A glutamate stands out on a helix of the probable GTP-binding protein EngB from an Erysipelotrichaceae bacterium, next to a valine in an otherwise largely acidic surface. A 65-residue minibinder was altered against this site, each trial being compared with the best design so far, the incumbent. All structures, and every gain or loss described, were computational estimates rather than measurements.

Target sequence: MINFANAAFVKSATKLSEIPSLAMGEVLLVGKSNVGKSTFINNITNKKKLAYTSSKPGHTQLLNYYNIDNKFYMVDAPGYGYASKGVDLDALFGKMMDEYFKNPRLKLVVVLLDSRRELGENDVEIINYLHDQKIPLLILFTKCDKINQKEKAALLKHIKEVGVDDDYFFVSSLSKINIDKVKGYIENIVK

Starting binder: MKRKLTFKMNFKSGSTMTFSTYDEKFFKKVAKFLYKKYLKRGIVDEKDVFVYESETGEDLFYLLD

In silico complex, binder last:
């Protein structure tokens, strides 16, 4: 049983040659800017400030590595879809992410989606890319405390209509709803 | 009955991307975005982008107009 509370920041990497030397499986977190990736990292590790909002997407595209209980790395990708002066993260997405997705340590991509919104073009892009590359993925619908049951049903109908039938959990910024289930899902894959 | 639409790109790298849905409005929005983005970046050529009705194979490339 992995102790997710035994978590520490290791380093940031801008390319595969910079990833931590200790070889462990990796779980990548992806999502639009402000989807709640930092909140999720802090909730699943039971930390207040392990992860912060990522830096502005200026010159740095950083993969932030967190060692989880010396069993695997949780890797936080830059948020996609955020426009910034000087660097177009959408223009760099295919090149950097295409290189990273060839990483033999990668075990799972966790795609965070804001439960209040329909899928955007970038969400569709990453999900279908992962499908075509046969990379395992788990969908987390964030901020589920902000939606009611009618909105939840509409969201599930939308994702089915657009061809998304992957495993998913709803998670919250206010509680630890389903966090134990997410931990169990990850443990089964990184073994 | 709604038809299933497929968007496919064969990248110069040899990789592919495929997207399908029954929602034609959503399909056009996403497909136009991806086509324009990847064509502009030079990672796909127009001849390697396909839009078709998923069951019949009917060419629907004009939906990208």

That glutamate, E125, initially met the binder's first helix, packing against L34, forming a salt bridge with K37 and accepting a hydrogen bond from Y38. Binder F26 lay against target L119, V124, H158 and V162, while the second strand ran between target D132 and E161. All substitutions below were in the binder.

## Trial 1: Along the first helix

F33Y/K37E/R41W gave a poorer predicted binder, with no reliable pose. F33 had packed against target E121, K37 had paired with target E125, and R41 had grazed the helix around target D90. Removing positive charges and adding a carboxylate plausibly caused repulsion, though the substitutions were not tested separately.

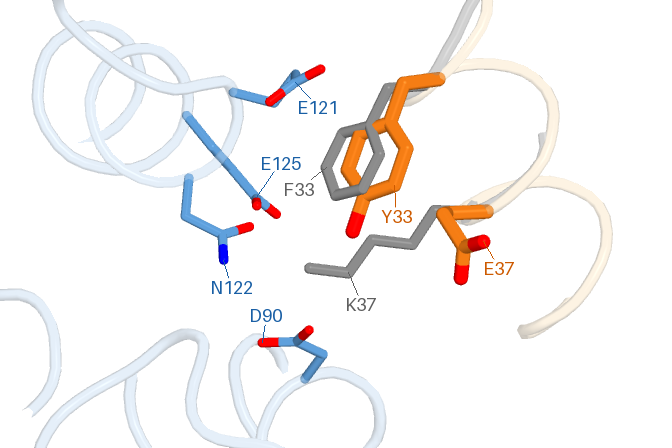
F33Y and K37E, overlaid on the earlier pose near D90, E121, N122 and E125, with old side chains gray, new ones orange and target residues blue. The close-ups each come from a single predicted structure, whose polar contacts are dashed; the description keeps to bonds found in a majority of the models.

## Trial 2: Threonine to serine

T16S/T21S was a large predicted gain and became the incumbent. Both substitutions removed a methyl group from the second strand. S16 still only brushed target D132, and S21 kept the hydrogen bond to target E161's backbone while losing contact with V162. These contacts did not explain the gain.

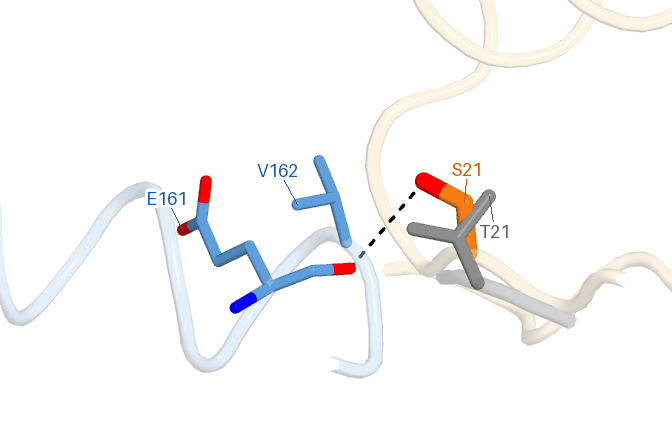
T21S beside target E161 and V162.

## Trial 3: Around the central glutamate

F11Y/F33L/Y38E far outperformed the incumbent in silico and replaced it. On the first strand, F11 had made no steady contact, whereas Y11 hydrogen-bonded to target E125 and packed against Y129. L33 preserved the helix's contact with target E121. E38 gave up tyrosine's hydrogen bond to E125 and brought a like charge near it.

Nearby, binder S16 gained a hydrogen bond to target D132, and binder M17 reached target V124. Y11's hydroxyl, a good donor for a carboxylate, was a plausible source of the gain, but was not isolated.

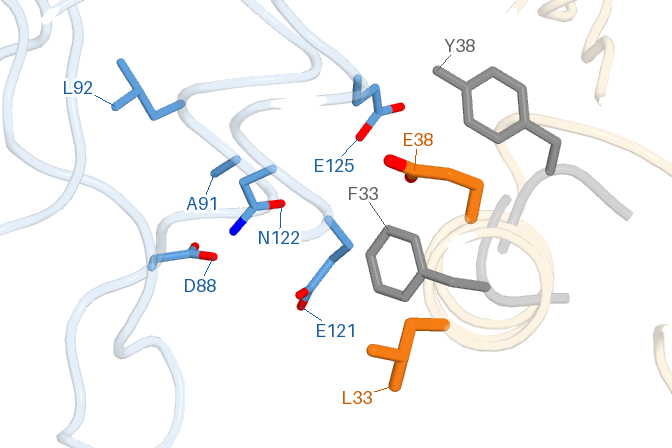
Y38E and F33L, with target residues including L92, E121 and E125.

## Trial 4: Both strands

Y11F/S16T ranked far worse. Lacking the hydroxyl, F11 scarcely reached target E125, and T16 lost serine's hydrogen bond to target D132. Binder M17 and F19 also lost contacts with the target's valines. The result suggested that these hydrogen bonds helped seat the strands, without showing which mattered more.

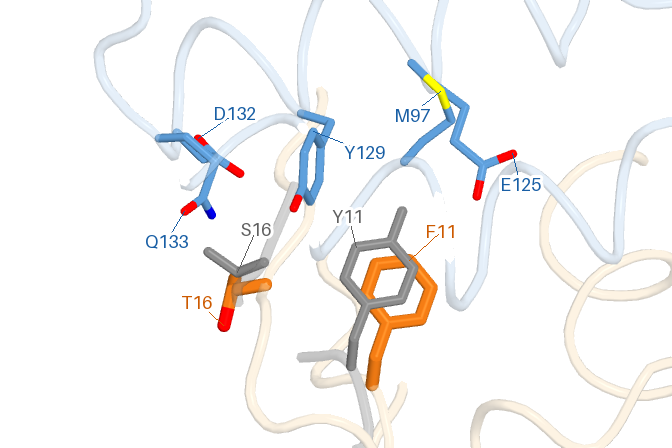
S16T and Y11F near target M97, E125, Y129, D132 and Q133.

## Trial 5: Loop and helix

D23R/L33Y/K37R was computed to be strongly unfavorable, and its placement was uncertain. Loop residue D23 had sat near the like-charged target E161, L33 against target E121, and K37 between target N122 and E125. Arginine suited these acids in charge, so the bulk of the new side chains may have been the difficulty.

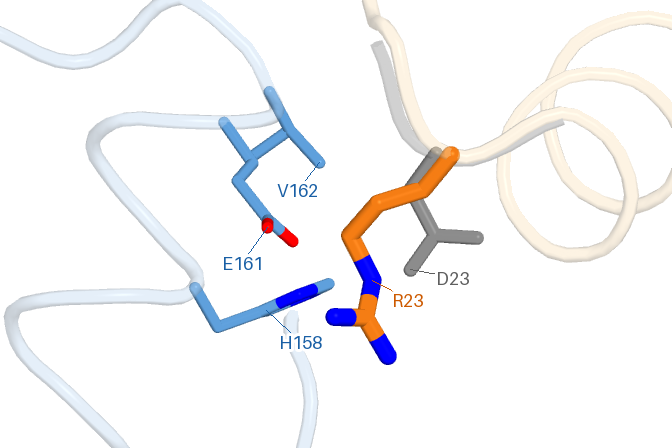
D23R overlaid on the earlier pose near target H158, E161 and V162.

## Trial 6: The C-terminal region

D59N/D65R ranked better and was carried forward. Neither loop position touched the target steadily, before or after. Elsewhere, binder M17 gained a backbone hydrogen bond to target D132, while binder S15 lost its packing on target Y129. A less negative binder may have suited the acidic site, but no direct contact accounted for the gain.

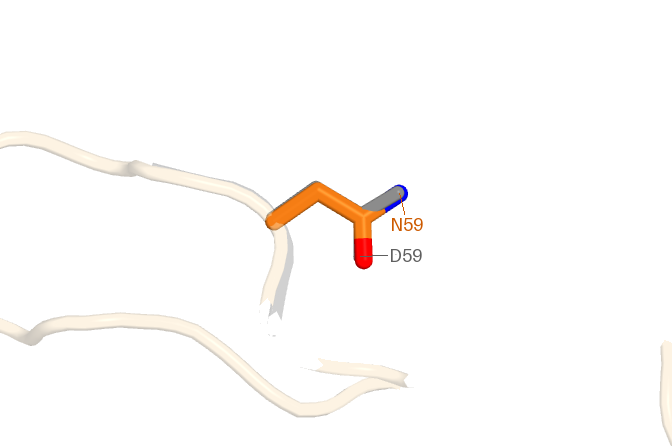
D59N, with no target residue close enough to be drawn.

## Trial 7: Beside the valines

S21D/L34N brought a large predicted loss and no dependable pose. Strand residue S21 had rested on target V162, and helix residue L34 on target E121 and E125. Aspartate would have put negative charge near target E161, while asparagine offered less nonpolar surface for the glutamates' carbon chains. Either could have hurt.

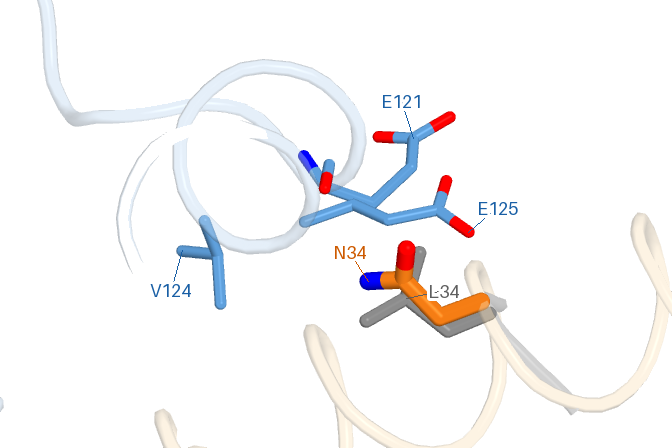
L34N overlaid on the earlier pose near target E121, V124 and E125.

## Trial 8: Methionine and lysine

M17L/K37P underperformed badly in silico, yielding no trustworthy complex. M17 had extended from the second strand across target V124, E125, N128 and Y129, a fit that branched leucine might not reproduce. Proline could not replace K37's bonds to target N122 and E125, and may also have distorted the helix.

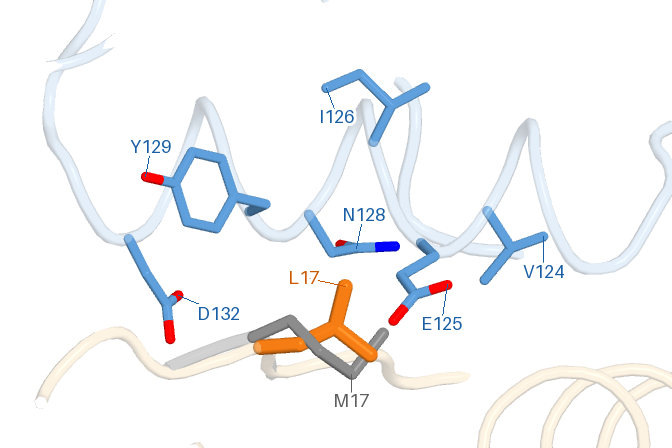
M17L overlaid on the earlier pose near target V124, E125, N128, Y129 and D132.

## Trial 9: Rearranging the aromatics

With F19I/D23Y/L33F, the design was a much poorer predicted binder and could not be placed with confidence. F19's ring had covered target V124 and V162, which isoleucine might span less well. Rings also replaced D23, near target E161, and L33, against target E121. Phenylalanine had been accommodated at position 33 in the starting binder, so it was not an obvious culprit.

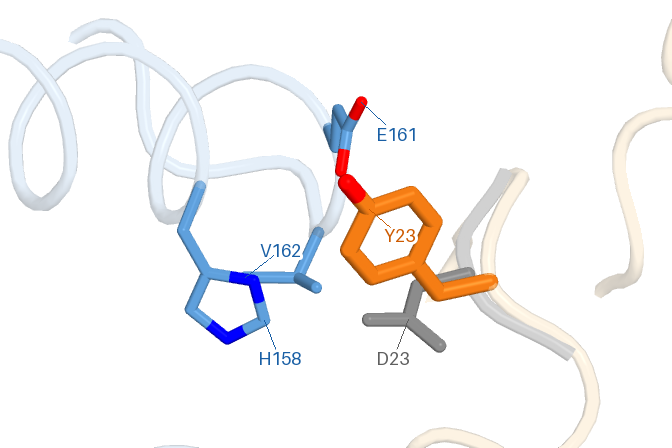
D23Y overlaid on the earlier pose near target H158, E161 and V162.

## Trial 10: Redistributing charge

S15E/S16N/E38K ranked much worse. K38 turned a like-charge encounter with target E125 into a salt bridge, and binder K37 and R41 found new acidic partners. On the strand, however, E15 approached target D98, and N16 lost serine's hydrogen bonds to target D132 and Q133. Binder M17 also lost part of its hold. The added salt bridges apparently could not compensate.

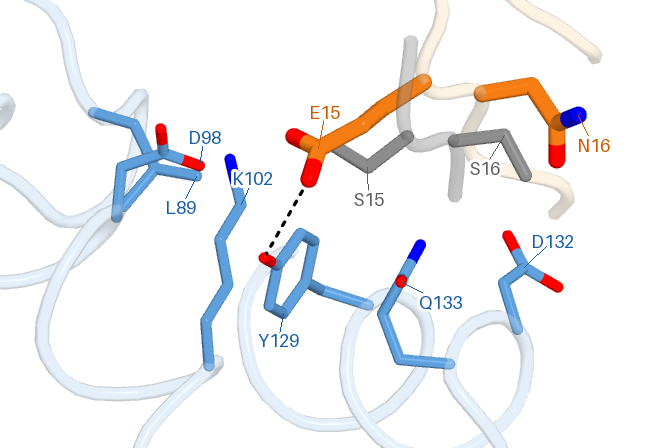
S16N and S15E near target D98, Y129, D132 and Q133.

## Trial 11: Moving a carboxylate

M17E/D23T was a steep predicted loss, with no credible pose. Threonine removed the loop's negative charge near target E161, but glutamate replaced the methionine lying across target V124, E125, N128 and Y129. A carboxylate so close to target E125 and D132 seemed the likelier cause.

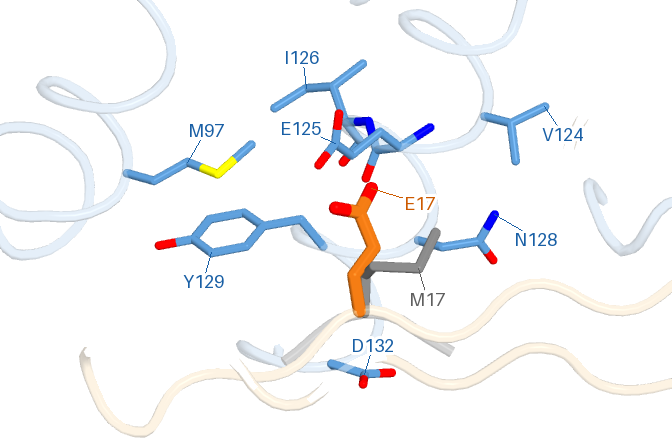
M17E overlaid on the earlier pose near target V124, E125, N128, Y129 and D132.

## Trial 12: Positions 16 and 38

S16T/E38Y fell far below the incumbent in the predicted ranking. Y38 restored a hydrogen bond to target E125, and T16 kept its bond to target D132 but lost the backbone bond to Q133. Binder M17 lost both its V124 contact and its backbone bond to D132. As in trial 4, threonine here coincided with a looser strand, though again alongside another substitution.

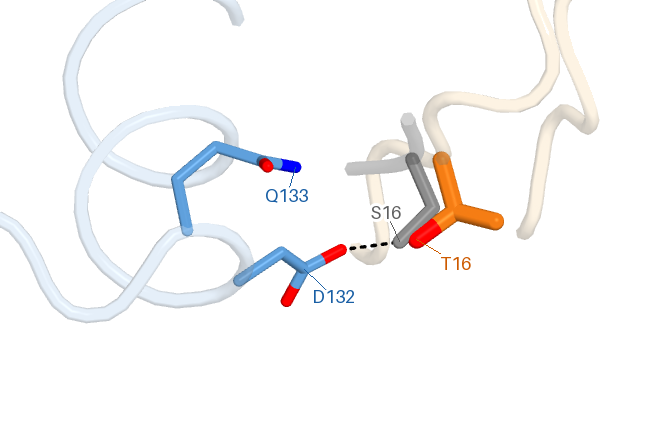
S16T beside target D132 and Q133.

## Trial 13: Positions 2 and 15

K2H/S15I was computed to be unfavorable. Histidine lost the salt bridge between the binder's N-terminal loop and target E161. I15 packed against target Y129 and Q133, which serine had only skimmed, but neighboring S16 lost its hydrogen bonds and M17 left target V124. The added packing may have come at the expense of the strand's fit.

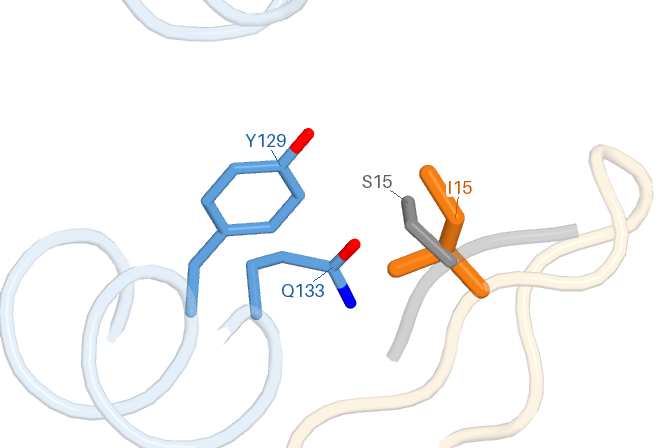
S15I beside target Y129 and Q133.

## Trial 14: Larger and more hydrophobic

S21W/E38I made a far poorer predicted binder. Serine had touched target V162, whereas W21 also reached V124 and hydrogen-bonded to V162's backbone. I38 had little contact with target E125, where glutamate had packed. Binder M17 and F19 lost valine contacts and S16 its bond to target D132, suggesting that tryptophan crowded its neighbors.

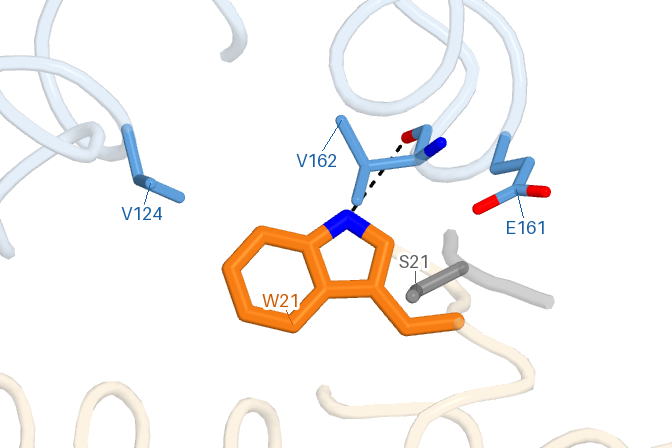
S21W near target V124, E161 and V162.

## Trial 15: Exchanging polar groups

Y11Q/S16D/E38N underperformed heavily in silico, leaving the pose unresolved. Glutamine lacked the ring with which Y11 had packed on target M97 while bonding to E125. Aspartate replaced S16's donor hydroxyl with a charge likely to repel target D132, and asparagine shortened the side chain facing E125 from position 38. Their separate effects were unknown.

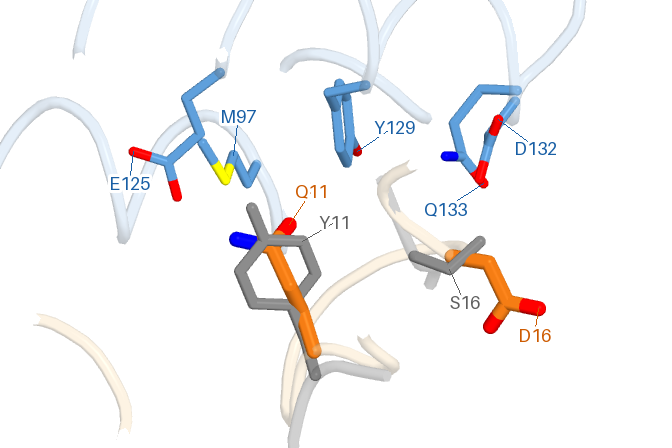
S16D and Y11Q overlaid on the earlier pose near target M97, E125, Y129, D132 and Q133.

## Trial 16: Strand and helix

T18E/L34I was computed to be highly unfavorable and gave no convincing pose. T18 had bonded to target D132 through both backbone and side chain, so glutamate probably traded a hydrogen bond for repulsion. Isoleucine, branched nearer the backbone, may also have fitted less well than L34 against target E121 and E125.

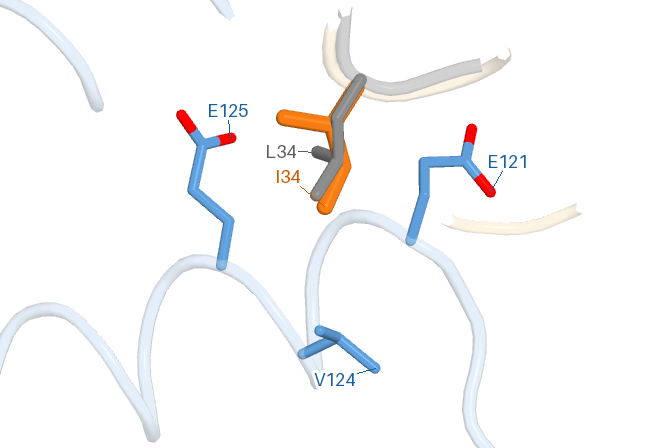
L34I overlaid on the earlier pose near target E121, V124 and E125.

## What the predictions favored

The best design came from trial 6 and carried F11Y/T16S/T21S/F33L/Y38E/D59N/D65R. It ranked far above the start, with a confidently predicted interface.

Final binder: MKRKLTFKMNYKSGSSMTFSSYDEKFFKKVAKLLYKKELKRGIVDEKDVFVYESETGENLFYLLR

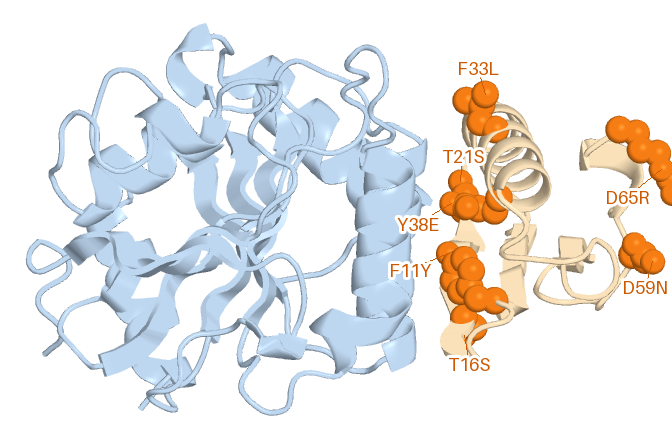
The final complex, with the target pale blue, the binder pale orange and side chains that differ from the start as orange spheres.

The predictions favored a hydrophobic center ringed by partners for the target's acids. Binder M17, F19, F26 and V30 covered target V124 and its surroundings, with leucines at 33 and 34 against target E121. Target E125 took a tyrosine hydroxyl from position 11 and a lysine from 37. Target D132 took small hydroxyl side chains, serine at 16 and threonine at 18, while binder K2 and K29 paired with target E161 and E118.

Because substitutions came in groups, individual preferences remained inferences. The predictions disfavored variants with new carboxylates at binder positions 15 to 18, 21 or 37, bulk at 21, or proline in the helix. A lower negative charge away from the interface appeared helpful, yet no variant replacing D23 or the acquired E38 improved on its incumbent, despite their acidic neighbors. Extra salt bridges or packing were not favored when the second strand lost its hold on the target.